Designing an antibody Fv against an NFACT RNA-binding domain-containing protein

The binder covered a patch of an NFACT RNA-binding domain-containing protein where loops carrying aspartates lay beside strands bearing lysines and hydrophobic side chains.

Target sequence: MEQFAKKLRDLFRHKKAIGWDDIFLLKIGRHFRFGKNKVIVGRNQLENQMIQEKKLEMDYIFEVPDCGSPFTLLQGPKTKKAVEMAARITARYSDNKDKVVLVKYGRNRPVKKILVTPAEQSEVDRLNLTL

Starting heavy (VH) and light (VL) chains: VH: QVQLTESGPGLVAPSQSLSITCTVSGFSLTISSVHWVRQPPGKGLEWLVVIYHDGIAFYNSALKSRLSISKDNSKSQVFLKMNSLQTDDTAMYYCARLTLNRYWGQGTTLTVSS VL: DIELTQSPATLSVTPGDSVSLSCRASQSVGLLLHWYQQKSHESPRLLIKYQSIRESGIPSRFSGSGSGTDFTLSINSVETEDFGMYFCQQSYGDVYTFGGGTKLEIK

Predicted starting complex, target first:
Amino acid sequence: MEQFAKKLRDLFRHKKAIGWDDIFLLKIGRHFRFGKNKVIVGRNQLENQMIQEKKLEMDYIFEVPDCGSPFTLLQGPKTKKAVEMAARITARYSDNKDKVVLVKYGRNRPVKKILVTPAEQSEVDRLNLTL
Amino acid sequence: QVQLTESGPGLVAPSQSLSITCTVSGFSLTISSVHWVRQPPGKGLEWLVVIYHDGIAFYNSALKSRLSISKDNSKSQVFLKMNSLQTDDTAMYYCARLTLNRYWGQGTTLTVSS
Amino acid sequence: DIELTQSPATLSVTPGDSVSLSCRASQSVGLLLHWYQQKSHESPRLLIKYQSIRESGIPSRFSGSGSGTDFTLSINSVETEDFGMYFCQQSYGDVYTFGGGTKLEIK
């Protein structure tokens, strides 16, 4: 329950209007904080589906094409740095083990493309809300 | 051991329809996209269409009115249909996976002739 | 759709020569430009992906450069096995295209 409480405190700190879907999302996936941005990464096919169903209209979605990939949400301001970080985290948890990974992203459908290096373990550990 | 294998009619008369099948193994159509590419004899490669894991498809704009693509995930098969064939549709037709780990089938020859 | 124009159409060279093949896009494709080799009666083989990343098993004499609309495939010291067709291909959006090809042939 300590891990959930940490995620809940982070949510209250960064979001003024909190709905049931926000609380539901805290129970699934991996959660990362990058400044004003929240990144949520599905851990399996079921979580990917549940996250997709709870996506807000302004959220960006990320996936690595043509391999096993998490479904990733980016919430908060859509800066170049935020998009790059969400893509790098998505690549790390995908089945694509290349040094440079193509990641698709977008608001409604992942139509945009970005080339990234996967996030390092130390980077994801530092950003992880449950650690 | 990713494999893609095309099968088709070989010879078709003008104005008829083409139907060719790509059978895949070593990967799942619920994860990966499949592309079709053709090559007329002695000429270059022409990209035709992609079908994504979710069934959404995008077409070469010059051929869009004559092409359709579908798939059966449980049979690991992708189906290409082209209507109103003409002699200049004579080509080798390939199915391929064109991202990440690029794999091409051997191709199947279509001849459009009376 | 994004048009890719390859030049020259044919390069006639002697083994040992170094060559450059050009691919020009009708609009920017960023780094999403790839190079293929095709020998007679074979399926195309990927050489270079994402403008400059050599595919596994491709000799170091092949290299790619450029960005946006102008791309080059370079072959240092052409070997007899390098003769054949070369195609560029863009993957910028959902609709892909190939260039018209450059034939590399023995002089």

Numbering runs sequentially along each chain. All structures and outcomes here were computed, and none was confirmed by experiment. At the start, the heavy chain lay mainly against target D66, C67, N96 and R109, and the light chain against target D98, V100, L102, K113 and L115. Each step modified the baseline, meaning the best design so far.

The first step combined heavy S33A with light Y50V and Y92H. Heavy S33 had hydrogen-bonded to target D66, light Y50 had rested on target L102 and L115, and light Y92 had grazed target K113. Computationally, this binder compared very unfavorably with the baseline and was dropped. It had no reliable pose. Losing the serine hydroxyl or the aromatic cover over the leucines could have been responsible.

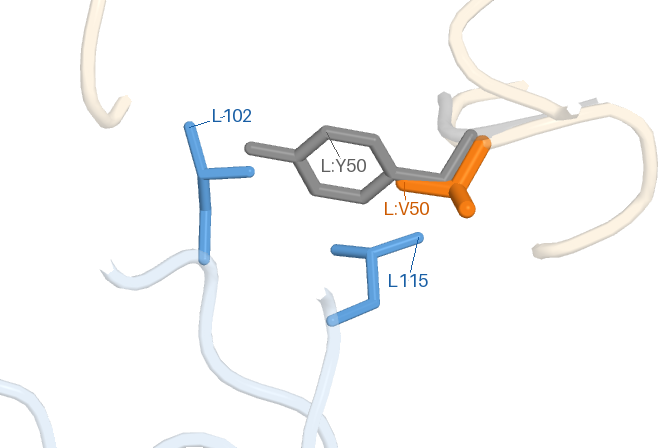
Light Y50V laid onto the earlier pose near target L102 and L115, with the old side chain gray, the new one orange and target residues blue. The close-ups each come from a single predicted structure, whose polar contacts are dashed; the description keeps to bonds found in a majority of the models.

Next came heavy H53K, in CDR-H2, where the histidine had only just reached target E63. The substitution enhanced predicted affinity and became the baseline. The lysine formed a salt bridge with E63, probably because it was longer and more reliably positive than histidine. As the only change, it could take the credit.

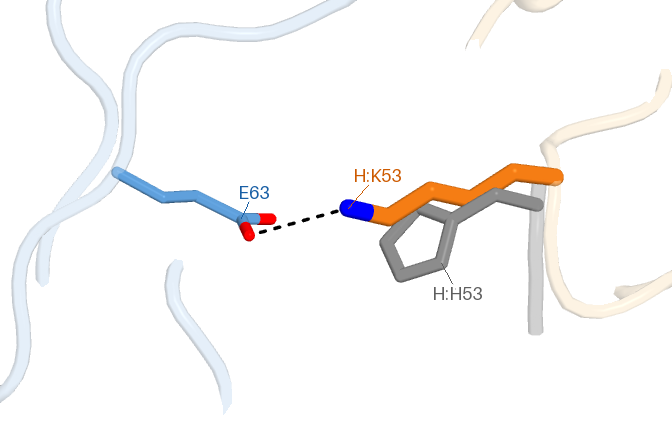
Heavy H53K beside target E63.

Step three made heavy Y52V and K53P with light G93S. Heavy Y52 had brushed target K104 and R109, heavy K53 had paired with target E63, and light G93 had made a backbone hydrogen bond to target K113. With these changes, predicted affinity fell steeply, and the baseline stayed. The model could not place the variant with confidence. Proline could not supply the charge for E63 and may also have distorted the loop.

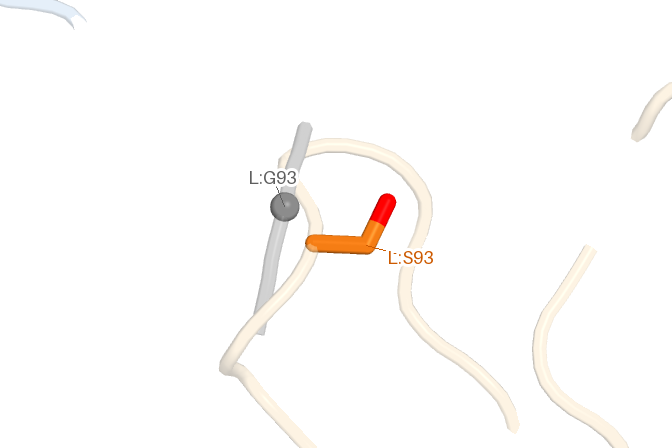
Close-up of light G93S.

Step four rewrote CDR-H3 with heavy T99Q, L100Y and N101R. Heavy T99 had hydrogen-bonded to target D66, L100 had leaned on target N96, and N101 had lacked a steady partner. Together they improved predicted affinity and were kept. Heavy Q99 settled against target P65 and D66, Y100 spanned target D66, C67 and N96, and R101 just reached target D98. Longer side chains plausibly covered these loops better, though their separate contributions were unknown.

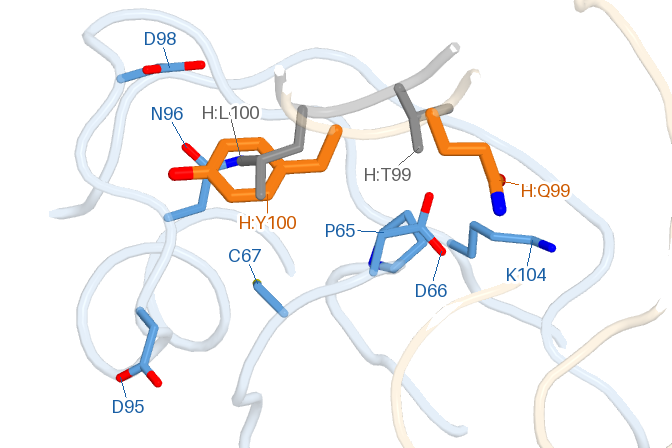
Heavy L100Y and T99Q among target P65, D66, C67, D95, N96, D98 and K104.

Step five introduced heavy A57S and R102Y with light Y96F. Neither heavy residue had held a steady target contact, and light Y96 had skimmed target K113. In the model, the variant looked like a better binder and became the baseline. The substituted positions remained as peripheral as before. Elsewhere, light D94 gained a salt bridge to target K104, while heavy S32 eased off target D66 and heavy Q99 off target P65. Any benefit was probably indirect.

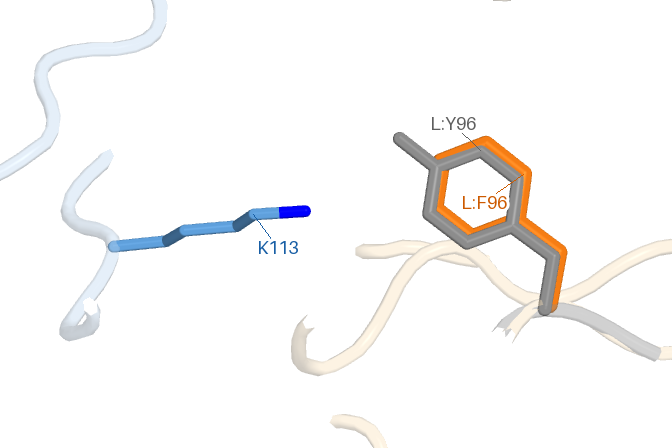
Light Y96F near target K113.

Step six tried heavy F58L with light S91G and G93S. Heavy F58 had packed against target R109, and both light residues had made backbone hydrogen bonds to target K113. Computationally, this binder bound comparably to the baseline, which was retained. Heavy L58 lost R109, light G91 kept its bond, and light S93 only grazed K113. Meanwhile light D94 paired with K113 and light L32 reached target L102, so gains may have offset losses.

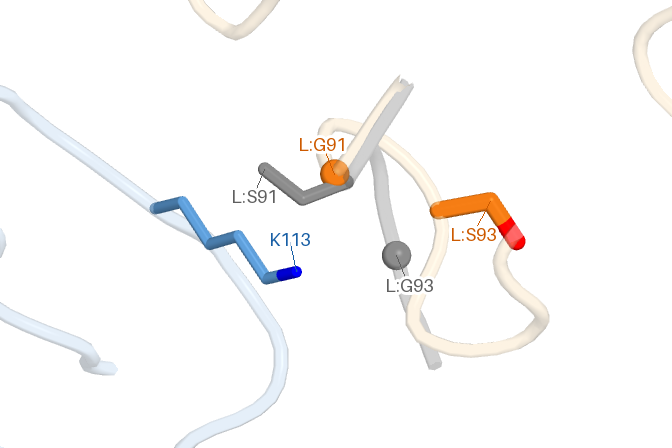
Light S91G and G93S beside target K113.

Step seven joined heavy I31S and S32L to light K49T. In CDR-H1, I31 had rested on target C67 and S32 had brushed target D66, while light K49, a framework residue, had formed a salt bridge with target D98. The substitutions sharply reduced predicted affinity and were discarded. No dependable pose emerged. Removing both a hydrophobic contact and a charge pair was a plausible cause.

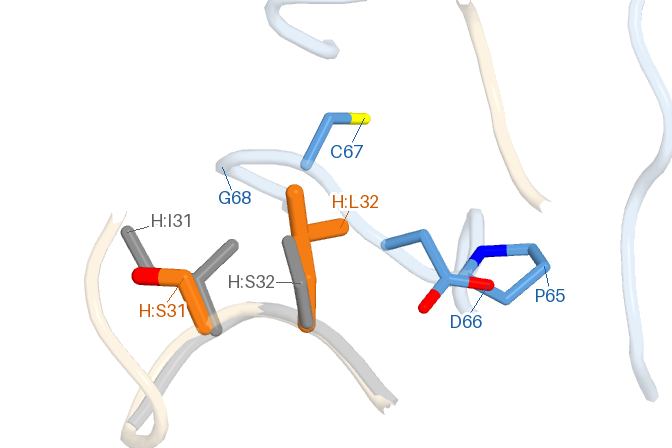
Heavy I31S and S32L laid onto the earlier pose near target P65, D66, C67 and G68.

Step eight made heavy I31G and R101N with light L32M. Heavy I31 had covered target C67, heavy R101 by now had a salt bridge to target D98, and light L32 had lain against target K113 and L115. So modified, the binder fell far below the baseline in predicted affinity and was set aside. Heavy G31 scarcely met target D66 and C67, and heavy N101 had no steady partner. Light M32 added target L102, but light L31 left L115 and light D94 lost target K104. The lost packing and charge pairs probably outweighed methionine's extra reach.

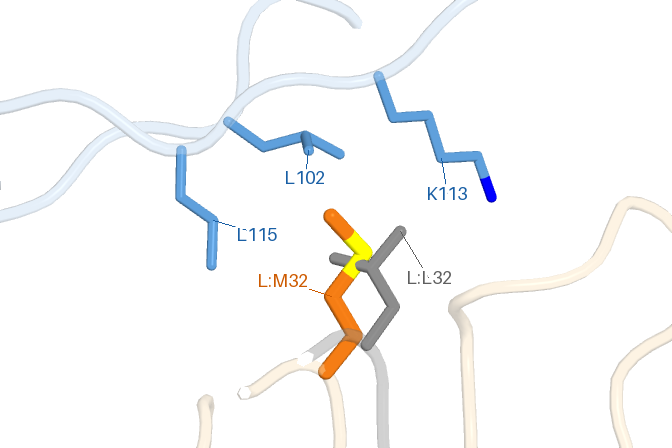
Light L32M with target L102, K113 and L115.

Step nine brought heavy Y52K and Y100W with light L32Y. Heavy Y52 had skirted target K104 and R109, heavy Y100 had spanned target D66, C67 and N96, and light L32 had packed against target K113 and L115. These greatly weakened predicted affinity and were not kept. Heavy W100 traded D66 for target D95 and hydrogen-bonded to N96, light Y32 added target L102, and a backbone bond to K113 passed from light G93 to light Y92. However, heavy K52 sat near the like charge of K104, and the bridges from light D94 to K104 and heavy R101 to target D98 disappeared. Repulsion and crowding were both possible reasons.

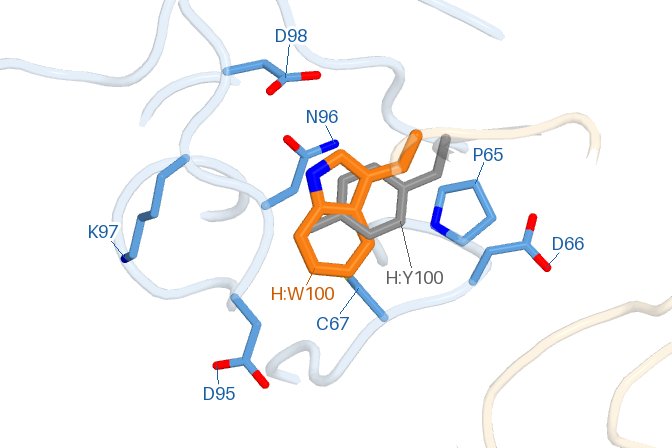
Heavy Y100W among target P65, D66, C67, D95, N96, K97 and D98.

Step ten combined heavy I31F and S33V with light S91D. Heavy I31 had touched target C67, heavy S33 had bonded to target D66 through both backbone and side chain, and light S91 had made a backbone bond to target K113. The variant looked like a worse binder in the prediction, so the baseline stood. Heavy F31 packed against C67 and target G68 and bonded to the C67 backbone, and light D91 kept its bond. Heavy K53 gained bonds to the target backbone, and heavy R97 a salt bridge to D66. These gains did not explain the decline, though heavy V33, which kept the backbone bond, had put a nonpolar group against D66 in place of a hydroxyl.

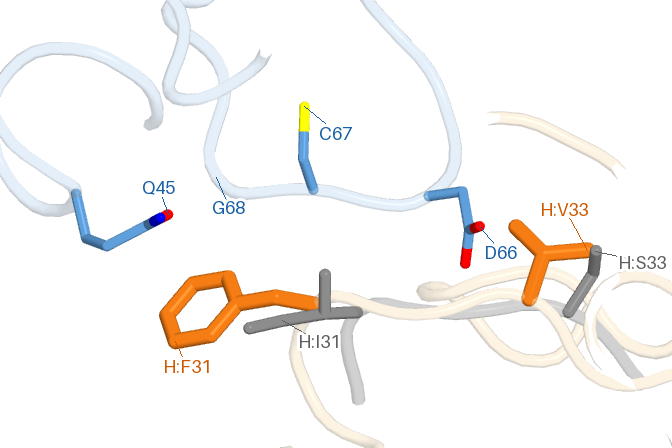
Heavy I31F and S33V near target Q45, D66, C67 and G68.

Step eleven used heavy I31K and R97K with light F96M. Heavy I31 had sat on target C67, heavy R97 had hydrogen-bonded to the backbone of target D66, and light F96 had grazed target K113. Computationally, this binder compared unfavorably with the baseline and was dropped. Heavy K31 exchanged packing for a backbone bond to C67, heavy K97 formed a salt bridge with D66, and light M96 stayed marginal. Light D94 again lost target K104, which, with the lost packing, may have cost more than the new bonds returned.

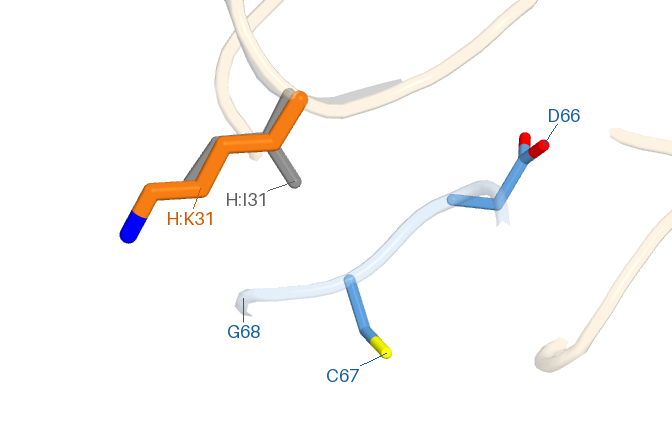
Heavy I31K beside target D66, C67 and G68.

Step twelve was light I53L, in CDR-L2, where isoleucine had rested on target V100. The substitution was about neutral for predicted affinity and was not adopted. Leucine made the same contact, suggesting that either hydrophobic shape served.

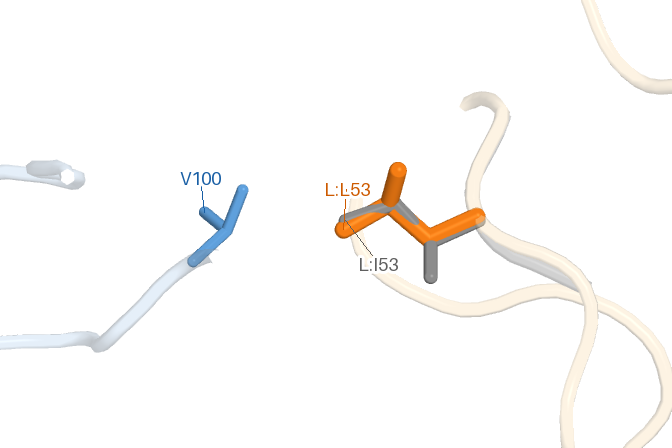
Light I53L against target V100.

Step thirteen made heavy Y100R with light Y50G and G93V. Heavy Y100 had covered target D66, C67 and N96, light Y50 had lain on target L115, and light G93 had made its backbone bond to target K113. Through these changes, predicted affinity dropped steeply, and the baseline remained. The pose was too uncertain to yield contacts. Removing an aromatic contact from each chain was a likely cause, though valine might also have strained CDR-L3.

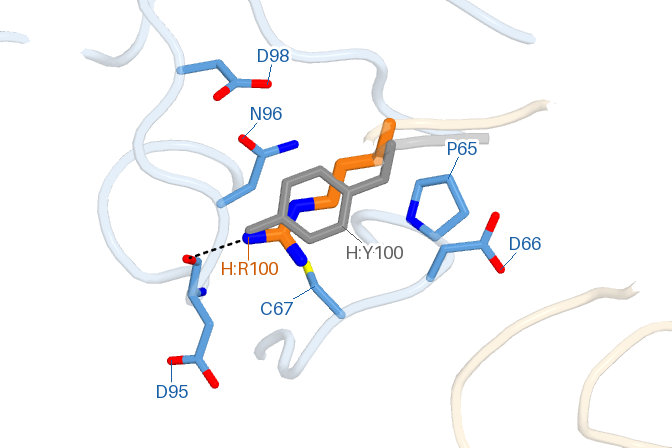
Heavy Y100R among target P65, D66, C67, D95, N96 and D98.

Step fourteen introduced heavy Y52L, I56D and R101N. Heavy Y52 had brushed target K104 and R109, I56 had grazed R109, and R101 had paired with target D98. The set weakened predicted affinity and was not kept. Heavy D56 made a salt bridge to R109 and heavy Q99 reached target L102, but heavy L52 and N101 had no steady contacts, and light D94 lost K104. The new charge pair apparently did not repay those lost.

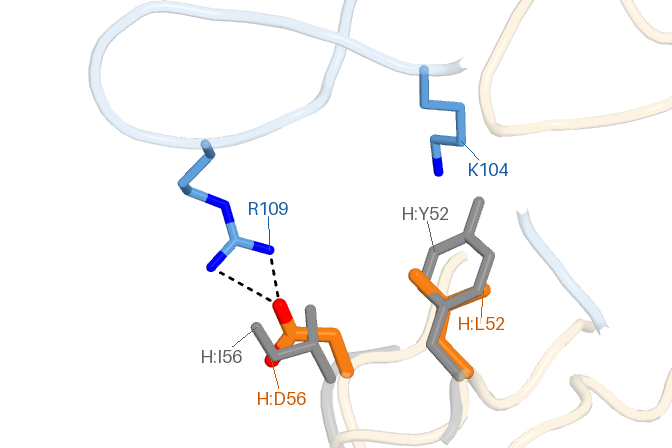
Heavy I56D and Y52L near target K104 and R109.

The best design was therefore the baseline from step five, carrying heavy H53K, A57S, T99Q, L100Y, N101R and R102Y with light Y96F. It was predicted to bind far better than the starting design, with a confidently modelled interface.

Final sequences: VH: QVQLTESGPGLVAPSQSLSITCTVSGFSLTISSVHWVRQPPGKGLEWLVVIYKDGISFYNSALKSRLSISKDNSKSQVFLKMNSLQTDDTAMYYCARLQYRYYWGQGTTLTVSS VL: DIELTQSPATLSVTPGDSVSLSCRASQSVGLLLHWYQQKSHESPRLLIKYQSIRESGIPSRFSGSGSGTDFTLSINSVETEDFGMYFCQQSYGDVFTFGGGTKLEIK

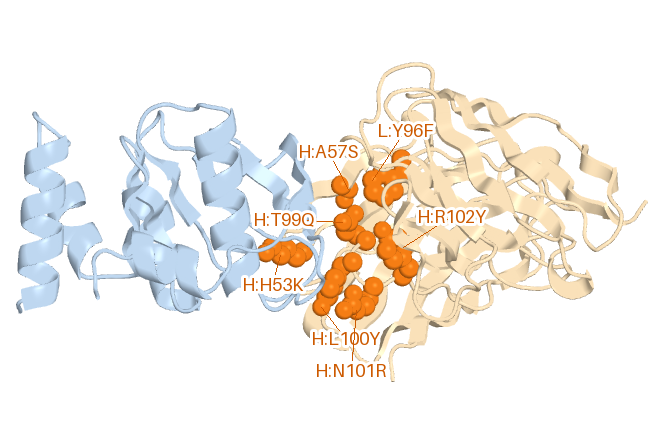
The whole final complex, with the target pale blue, the binder pale orange and side chains that differ from the start as orange spheres.

Overall, the predictions favored matching the target's charges: lysine at heavy 53 for target E63, positive side chains at heavy 101 and light 49 for target D98, and aspartate at light 94 for target K104 and R109. Only heavy K53 was shown to help on its own. Around target D66 and C67, they favored isoleucine at heavy 31, a serine hydroxyl at heavy 33, and arginine, glutamine and tyrosine at heavy 97, 99 and 100. Target L115 was best covered by light L31, L32 and Y50, while target V100 accepted isoleucine or leucine at light 53. Small residues at light 91 and 93 supported backbone bonds to target K113.

The predictions disfavored combinations that placed a positive charge near target K104, stripped packing from target C67 or L115, or broke the salt bridges to target D98 and K104, even when new contacts appeared elsewhere.